The target is a bacterial glutaredoxin family protein.

Target sequence: MTGSPHITFVTRDRCSICEDLHERVLAHTKRLGIDVVTVDVDTDPALLERYGHTVPVLLRADGTVLAAGRVSTPSLLVALVAAKRSNR

Starting antibody Fv, with heavy (H:) and light (L:) chains each numbered sequentially: VH: QVQLQQSGAELVRPGTSVKVSCKASGYIFNVHAMQWIKQRPGQGLEWIGVISLLLNTIDYNANFKGKATLTADKSSSIVYMQLSSLTSDDSAVYFCARISHDIKKPEMYWGQGTTLTVSS VL: DVVMTQTPLSLPVSLGDQASISCSSSQSIVNYYGISLLHWYLQKPGQSPKLLIYKASNRDSGVPDRFSGSGSGTYFTLKISRVEAEDLGVYFCSQSLKYPITFGGGTKLEIK

This is the structural model for those sequences.
Amino acid sequence: MTGSPHITFVTRDRCSICEDLHERVLAHTKRLGIDVVTVDVDTDPALLERYGHTVPVLLRADGTVLAAGRVSTPSLLVALVAAKRSNR
Amino acid sequence: QVQLQQSGAELVRPGTSVKVSCKASGYIFNVHAMQWIKQRPGQGLEWIGVISLLLNTIDYNANFKGKATLTADKSSSIVYMQLSSLTSDDSAVYFCARISHDIKKPEMYWGQGTTLTVSS
Amino acid sequence: DVVMTQTPLSLPVSLGDQASISCSSSQSIVNYYGISLLHWYLQKPGQSPKLLIYKASNRDSGVPDRFSGSGSGTYFTLKISRVEAEDLGVYFCSQSLKYPITFGGGTKLEIK
């Protein structure tokens, strides 16, 4: 219960680039000790409007975008390390 | 286990306001949304609006703009709905219901309901 | 607003009967990937609604397989293959594609 910092992975069912990034996010966040919450963009019209054109999206705890779309593993790792170093 | 515990029944006079609470537990509060739904006796269900804890946004049914105000206290995991300028048409059972953003389990958990009676 | 129309309003049955409830929407409730955002709930007397079927045809955890949902686009059906006493109550359909979230008027499943 004490791991309040997290990142949010905004994704969609039946989306191949989403599935690929999701696997890499889970693997690297586990290694880095970062909690991840996975969110389905299609569960809420407001999520769909904001992120429906840009999934997959990785968000900081404050809701700002860490990474979006097709993300290379090096870029993903840079983003995750930056997120871990922030206050969130 | 997701639990939504609503505040107790209210008996109030017309023209006043009331604030109903919905305490959430068993999940990460800040990454989901909470909606409110009205059910009058023998009537269907009316969606009042939603507060998104993920997006920090509020959306209202046009029929409830000016009537309902949604707020949240993230530190205590409580969502509030205030109803103003009460009339007998506001007498109903009010439910909070979580909108789950979980891709694998888009479950809808509902509170037990809060009965509001507005009488003169 | 998406108008949800549900029929019948009342469905008297004998235990063991098959029951069928229909729900239609005033416009398509299909998302970009072809998934119908149509859900079915059962509300028993004195209780809050409980989810039975989500995304037209998926049973929620713990829901018996005698419940099945079908349909797509604008027309949907909930079927109960053999009605049991625990199935009695009011059934609602709901769409979640667009705000405001809207519900069908309900179908009361009751004993003849």
């Amino acid at each position: 219960m004490t791991g309040s910092p997290h990142i949010t992975f905004v994704t969609r069912d039946r989306c191949s680039i989403c599935e690929d990034l999701h696997e890499r996010v889970l693997a690297h966040t586990k290694r880095l000790g970062i909690d991840v919450v996975t969110v389905d963009v299609d569960t809420d019209p407001a999520l769909l409007e904001r992120y429906g054109h840009t999934v997959p999206v990785l968000l900081r705890a404050d809701g700002t975008v860490l990474a979006a779309g097709r993300v290379s593993t090096p870029s993903l790792l840079v983003a995750l390390v930056a997120a871990k170093r922030s206050n969130r | 286990q997701v639990q939504l515990q609503q505040s107790g029944a209210e008996l109030v006079r017309p023209g006043t306001s009331v604030k109903v609470s919905c305490k959430a537990s068993g999940y990460i509060f800040n990454v989901h949304a909470m909606q409110w739904i009205k059910q009058r006796p023998g009537q269907g269900l009316e969606w009042i609006g939603v507060i998104s804890l993920l997006l920090n946004t509020i959306d209202y049914n046009a029929n409830f703009k000016g009537k309902a105000t949604l707020t949240a206290d993230k530190s205590s995991s409580i969502v509030y709905m205030q109803l103003s300028s009460l009339t007998s048409d506001d007498s109903a059972v009010y439910f909070c219901a979580r909108i789950s953003h979980d891709i694998k389990k888009p479950e809808m958990y509902w509170g037990q309901g809060t009965t509001l009676t507005v009488s003169s | 607003d998406v108008v949800m129309t549900q029929t019948p309003l009342s469905l008297p049955v004998s235990l063991g009967d098959q029951a069928s409830i229909s729900c239609s929407s005033s416009q398509s409730i299909v998302n970009y990937y072809g998934i119908s955002l149509l859900h079915w709930y059962l509300q028993k007397p004195g209780q809050s609604p409980k989810l039975l079927i989500y995304k037209a045809s998926n049973r929620d955890s713990g829901v018996p397989d005698r419940f099945s949902g079908s349909g797509s686009g604008t027309y949907f059906t909930l079927k109960i293959s053999r009605v049991e006493a625990e199935d009695l109550g009011v059934y609602f359909c709901s769409q979640s594609l667009k705000y405001p979230i809207t519900f069908g008027g309900g179908t009361k499943l009751e004993i003849k």

All structures and outcomes here come from a prediction model rather than measurement, so real binding may differ.

## Mutant 1: L:L37Y

L:L37, in CDR-L1, only grazes target D42 (residues without a chain prefix always belong to the target). With tyrosine in its place, predicted binding is essentially unchanged. The new ring lies against D42 and T43 and hydrogen-bonds to D40, while H:I103 picks up R12. These additions bring no clear benefit, and the starting design remains the parent sequence, the best so far and the basis of the next mutant.

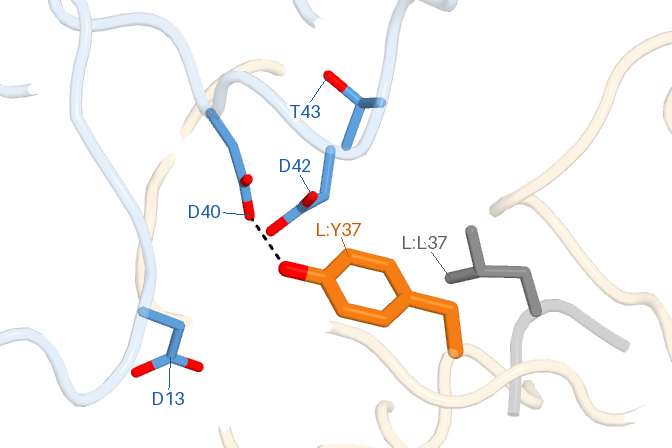
L:L37Y near target D40, D42 and T43, with the old side chain in gray, the new one in orange and target residues in blue. Here and below, any dashes link polar atoms that lie close in one sampled model; the text goes by what most predictions agree on, which may be fewer bonds.

## Mutant 2: L:Y33S

L:Y33, also in CDR-L1, rests against R12 and R14 in a target loop and makes a backbone hydrogen bond to R14. The serine mutant ranks about level with the parent sequence. It gives up those contacts but hydrogen-bonds to the backbone of D13, which may offset the loss. The tyrosine stays.

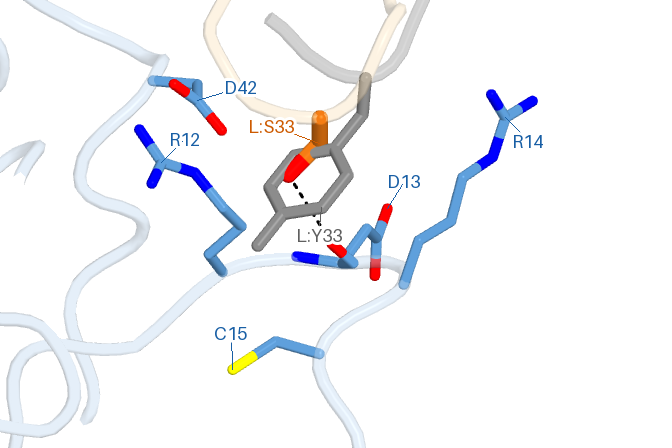
L:Y33S with target R12, D13, R14, C15 and D42.

## Mutant 3: L:S96G

This replacement removes the side chain of a CDR-L3 serine that brushes P45. Computed binding hardly moves. Glycine is just as marginal a contact, and although L:Y32 now reaches H53, L:Y33 reaches C15 and L:L97 reaches L48, the model finds no advantage. The replacement is not kept.

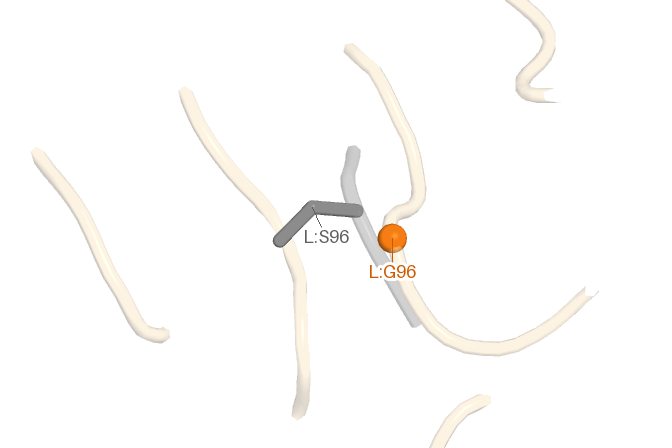
The site of L:S96G, with no target residue close enough to be drawn.

## Mutant 4: L:L97W

The neighboring L:L97 likewise makes only glancing contact with P45. Tryptophan here leaves predicted binding about the same. Its large ring extends to L48, suggesting that this edge of the interface has room for bulk but offers little reward for it. Leucine is retained.

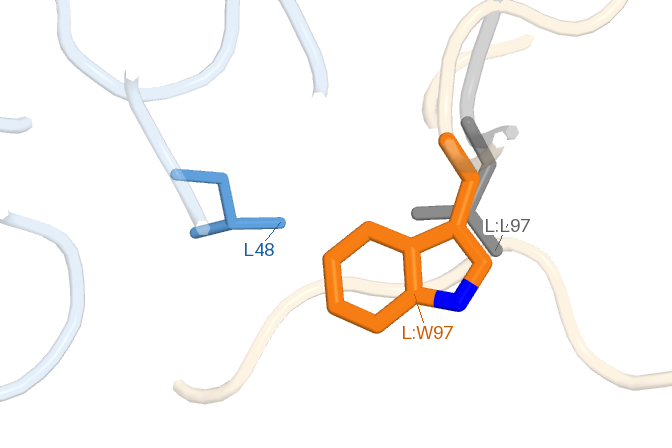
L:L97W beside target L48.

## Mutant 5: L:I35V

L:I35 in CDR-L1 leans on R14, and valine shortens it by one carbon. The mutant ranks much like the parent sequence, which is left as it is. Valine has no consistent target contact, while H:I103 gains one with R12. The contact between isoleucine and R14 appears dispensable.

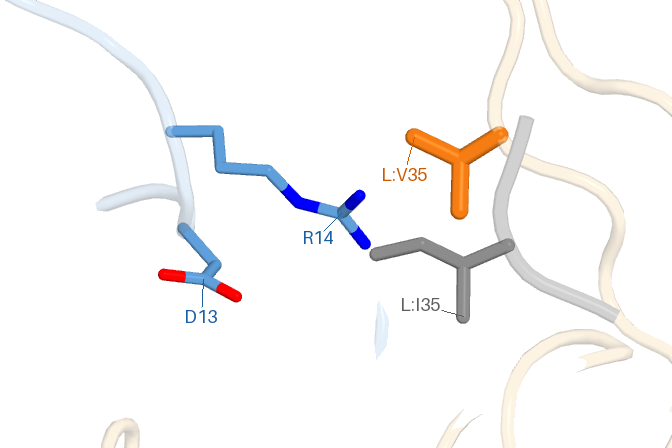
L:I35V with target D13 and R14.

## Mutant 6: H:L54I

In CDR-H2, H:L54 sits against V39 on a target strand. Exchanging it for isoleucine makes no real difference to computed binding. The isomer meets the same valine, so either branched hydrophobic side chain seems to serve. The parent sequence keeps leucine.

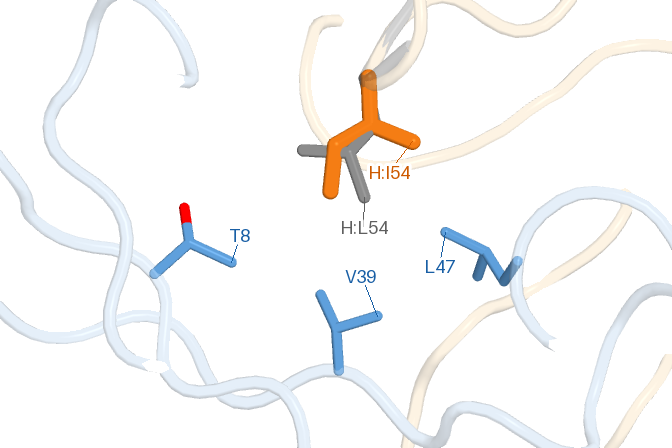
H:L54I with target T8, V39 and L47.

## Mutant 7: L:Y99S

L:Y99 in CDR-L3 hydrogen-bonds to D44 and lies against P45. The serine mutant is a poorer predicted binder and is discarded. Serine retains a hydroxyl but loses the bond to D44 and scarcely reaches P45. New contacts from H:L54 to T8, and from H:I99 and H:S100 to T43, do not compensate. Tyrosine probably suits this site because its ring covers the proline while holding the hydroxyl out to the carboxylate.

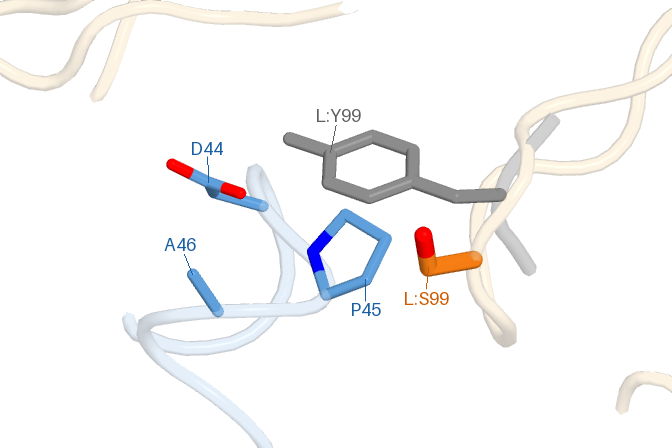
L:Y99S with target D44, P45 and A46.

## Mutant 8: H:S52N

H:S52 in CDR-H2 has no consistent contact with the target. With asparagine, predicted binding is improved. The longer side chain hydrogen-bonds to D44, and H:H101 switches its hydrogen bond from T43 to D44 as well. H:L54 gains T8, while H:L55 loses R50. The likely benefit is a fuller set of donors around the D44 carboxylate, for which a neutral amide is well suited. This mutant becomes the parent sequence.

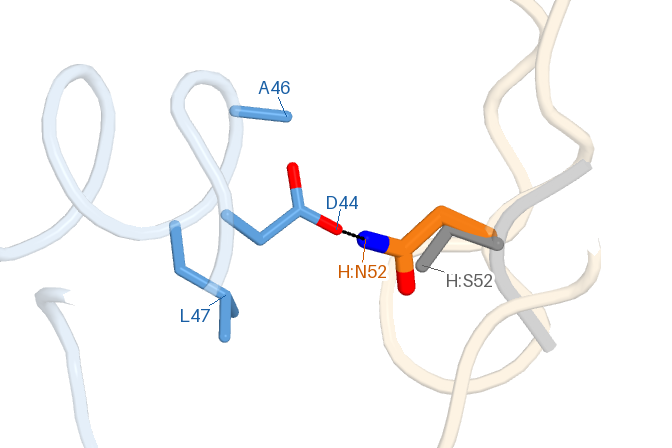
H:S52N with target D44, A46 and L47.

## Mutant 9: H:I28Y

H:I28, in CDR-H1, makes only light contact with H6 and V37. Tyrosine at this position ranks far better. Its ring lies along the target's N-terminal segment, from M1 to P5, and against V37, and it hydrogen-bonds to D35. The backbones of H:F29 and H:N30 also form hydrogen bonds with that of G3, although H:L54 loses T8.

The broad ring probably gives the N-terminus a surface to settle against, extending the interface. H:I28Y joins H:S52N in the parent sequence.

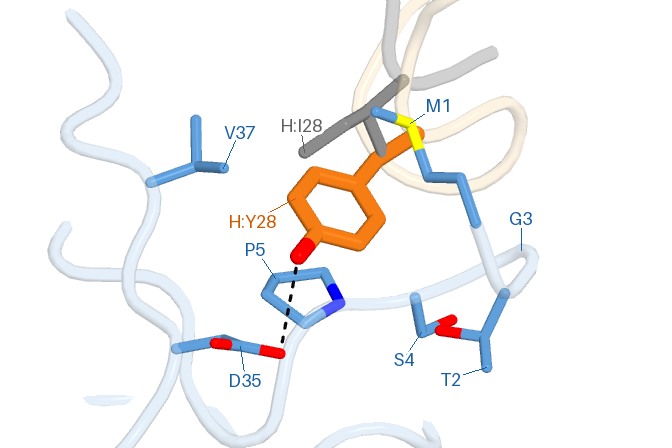
H:I28Y with target M1 through P5, D35 and V37.

## Mutant 10: H:I99E

H:I99 in CDR-H3 sits just within reach of T43 and D44. When it becomes glutamate, computed binding goes down. The new carboxylate presses against D44, both H:N52 and H:H101 lose their hydrogen bonds to that residue, and H:H101 returns to T43. Repulsion between like charges probably disrupts the arrangement around D44, and isoleucine stays.

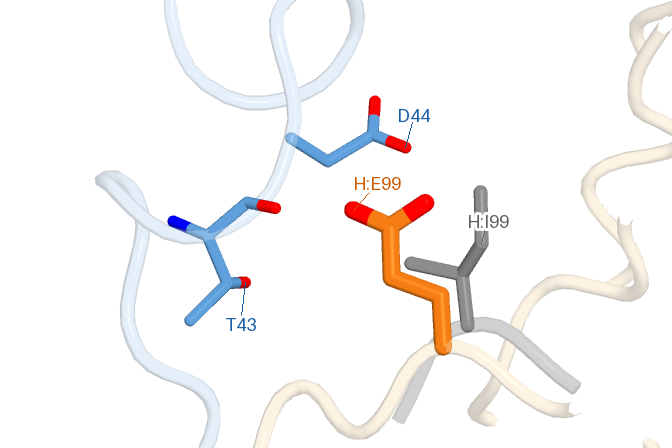
H:I99E beside target T43 and D44.

## Mutant 11: L:Y32S

L:Y32 in CDR-L1 makes no lasting target contact. Predicted binding is unchanged by its replacement with serine. The small side chain finds a hydrogen bond to R12, but such a bond may be worth little if water can satisfy both partners equally well. The replacement is not carried forward.

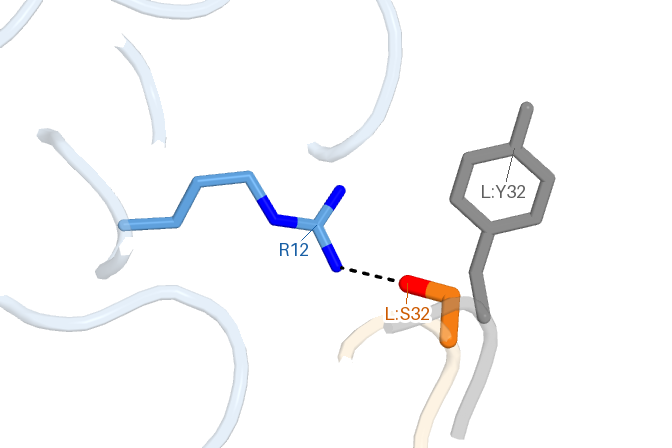
L:Y32S beside target R12.

## Mutant 12: H:D102N

H:D102 in CDR-H3 skims the strand residues V37 and T38, and asparagine removes its charge while preserving its size. By the model, this mutant is less likely to bind, so aspartate remains. Asparagine only brushes T38 and T43, and backbone hydrogen bonds from H:I103 to T38 and from L:Y33 to R14 disappear. The aspartate may help to shape its loop, though its own faint contacts do not explain the result.

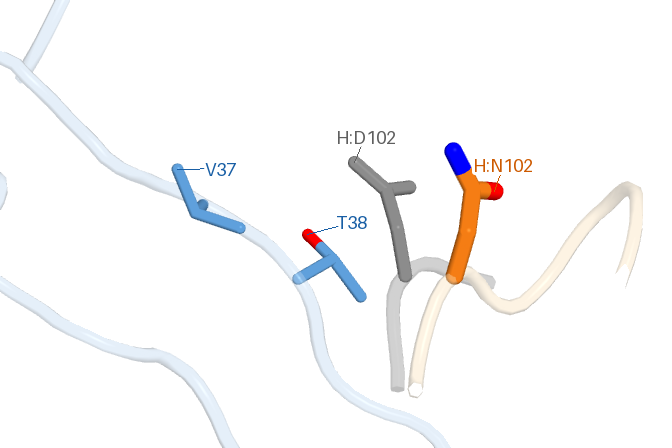
H:D102N with target V37 and T38.

## Mutant 13: L:L97P

L:L97, still only grazing P45, is now replaced by proline. The mutant ranks worse and is set aside. Proline touches P45 just as lightly, so the contacts offer no explanation. Since tryptophan is tolerated here, the cause may lie in the backbone of CDR-L3, which proline constrains and deprives of an amide hydrogen.

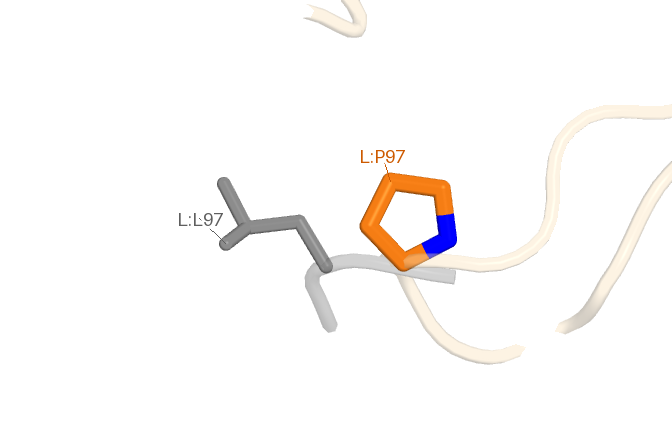
The site of L:L97P, with no target residue near enough to be shown.

## Mutant 14: L:L37Y

The first replacement returns, this time in a parent sequence carrying H:S52N and H:I28Y, where L:L37 still just brushes D42. Predicted binding is reduced. Tyrosine again hydrogen-bonds to D40 and meets D42, though it misses T43. That small difference does not clearly account for the decline, but the comparison shows that a replacement neutral in one background can be costly in another. Leucine stays.

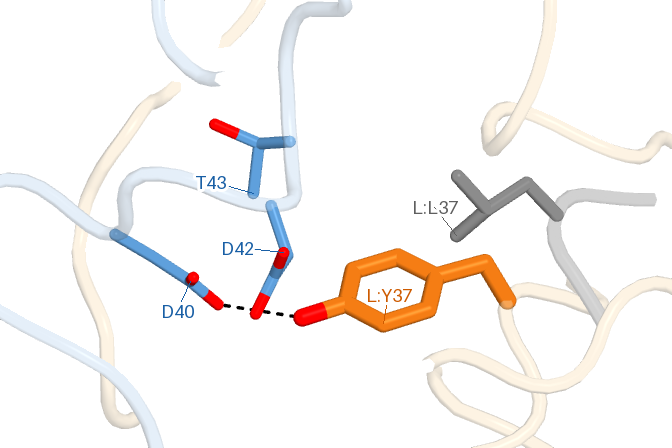
L:L37Y with target D40, D42 and T43.

## Mutant 15: H:H32R

H:H32 in CDR-H1 has no regular contact with the target. The arginine mutant is a far poorer predicted binder and is dropped. Arginine merely skims V37, T38 and V39. Nearby, H:Y28 trades G3 and P5 for H6, and H:F29 loses its backbone hydrogen bond with G3, while H:I103 gains T11 and D13. A long, charged side chain probably fits badly beside this largely nonpolar stretch of strand and disturbs the way CDR-H1 holds the N-terminus.

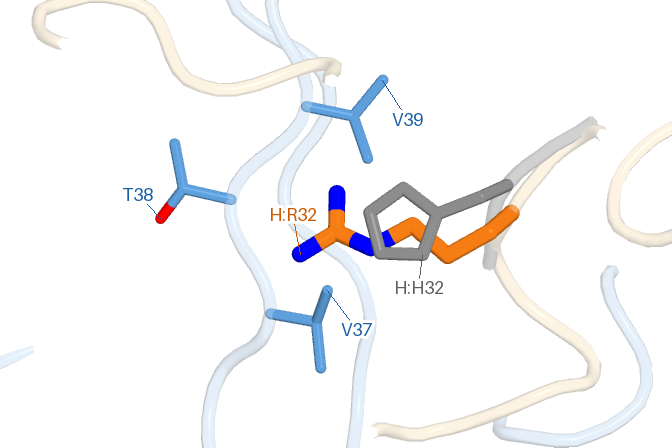
H:H32R with target V37, T38 and V39.

## Mutant 16: H:H101Y

H:H101 in CDR-H3 nestles among V39, D44 and L47, hydrogen-bonds to D44 and pairs its backbone with that of D40. With tyrosine, computed binding goes down sharply. All of these interactions vanish, leaving a faint contact with T43. H:Y28 again shifts from G3 and P5 to H6, and H:F29 lets go of G3. The larger ring apparently cannot fit where the compact imidazole both fills space and bonds to the aspartate. Histidine is retained.

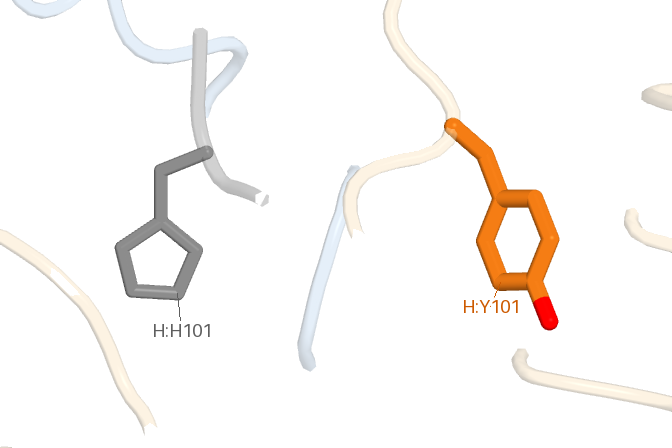
H:H101Y, with the old binder laid onto the new pose and no target residue close enough to be drawn.

## Mutant 17: L:I101Y

L:I101 in CDR-L3 makes no sustained contact with the target. The model makes the tyrosine mutant more likely to bind. Its ring reaches P45, and L:Y33 gains a hydrogen bond to D42. Meanwhile H:L54 loses L59, and H:I103 loses its contact and backbone hydrogen bond with T38. Aromatic rings pair well with proline, so added cover for P45 plausibly outweighs these losses. The replacement enters the parent sequence.

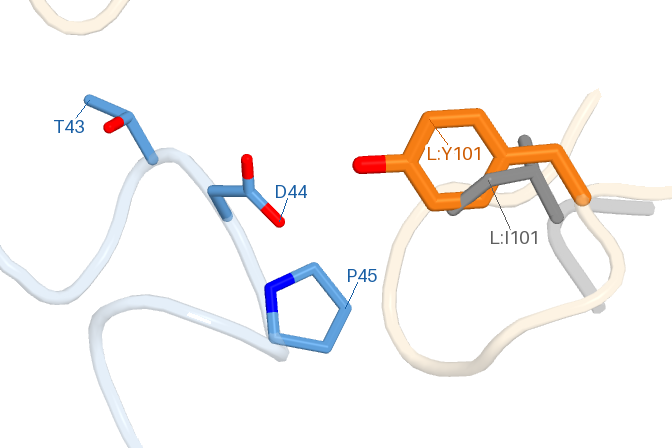
L:I101Y with target T43, D44 and P45.

## Mutant 18: H:L55W

H:L55 in CDR-H2 lies against a helical face formed by A46, L47, R50 and Y51. Tryptophan in its place ranks far worse. It touches the same residues, and H:L54 even regains L59, so the contacts alone do not explain the drop. The rigid indole may simply fit this surface less well than leucine, which is kept.

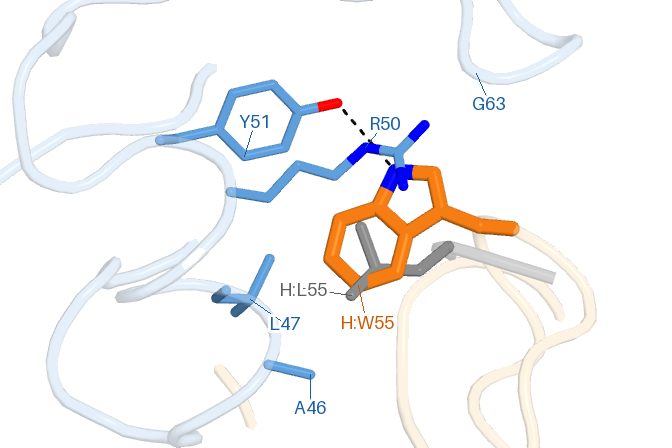
H:L55W with target A46, L47, R50, Y51 and G63.

## The final design

The best design carries H:S52N, H:I28Y and L:I101Y. It ranks far better than the starting antibody, and the model is confident in its interface.

Final sequence: VH: QVQLQQSGAELVRPGTSVKVSCKASGYYFNVHAMQWIKQRPGQGLEWIGVINLLLNTIDYNANFKGKATLTADKSSSIVYMQLSSLTSDDSAVYFCARISHDIKKPEMYWGQGTTLTVSS VL: DVVMTQTPLSLPVSLGDQASISCSSSQSIVNYYGISLLHWYLQKPGQSPKLLIYKASNRDSGVPDRFSGSGSGTYFTLKISRVEAEDLGVYFCSQSLKYPYTFGGGTKLEIK

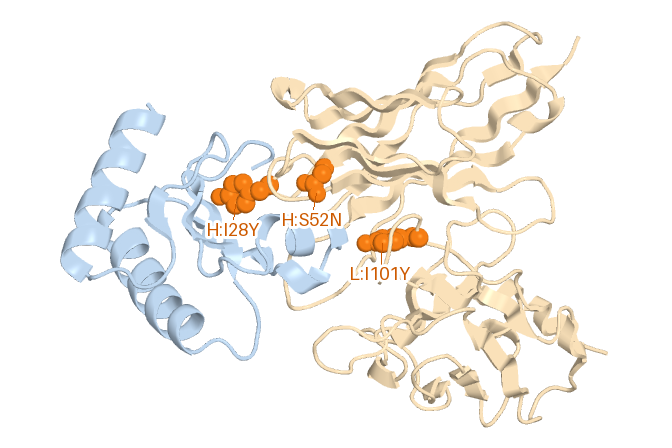
The whole final complex, with the target in pale blue, the binder in pale orange and side chains that differ from the start as orange spheres.

## What the target wants from a binder

The predictions favor neutral hydrogen-bond donors gathered around D44: asparagine at H:52, histidine at H:101 and tyrosine at L:99. The histidine also contacts V39 and L47 and pairs with the backbone of D40. Beside D44, the model prefers aromatic cover for P45, supplied by L:Y99 and L:Y101.

The target's N-terminus provides another patch, where tyrosine at H:28 gives the largest predicted gain. In the final design it contacts M1, S4, P5 and V37, supported by H:N30 on S4 and H:V31 on P5 and V37. Medium-sized aliphatic side chains suit H:54 and H:55, which meet L47 and the surrounding helical face. Around the target's R12 to R14 loop, the model tolerates smaller residues at L:32, L:33 and L:35 without rewarding them.

The predictions disfavor a negative charge at H:99 next to D44, bulkier residues such as arginine at H:32, tyrosine at H:101 or tryptophan at H:55, and shortening L:Y99 to serine. They also argue against proline at L:97, asparagine in place of H:D102 and, in the improved background, tyrosine at L:37. Every predicted gain comes from enlarging a residue with little or no target contact so that it reaches D44, P45 or the N-terminus.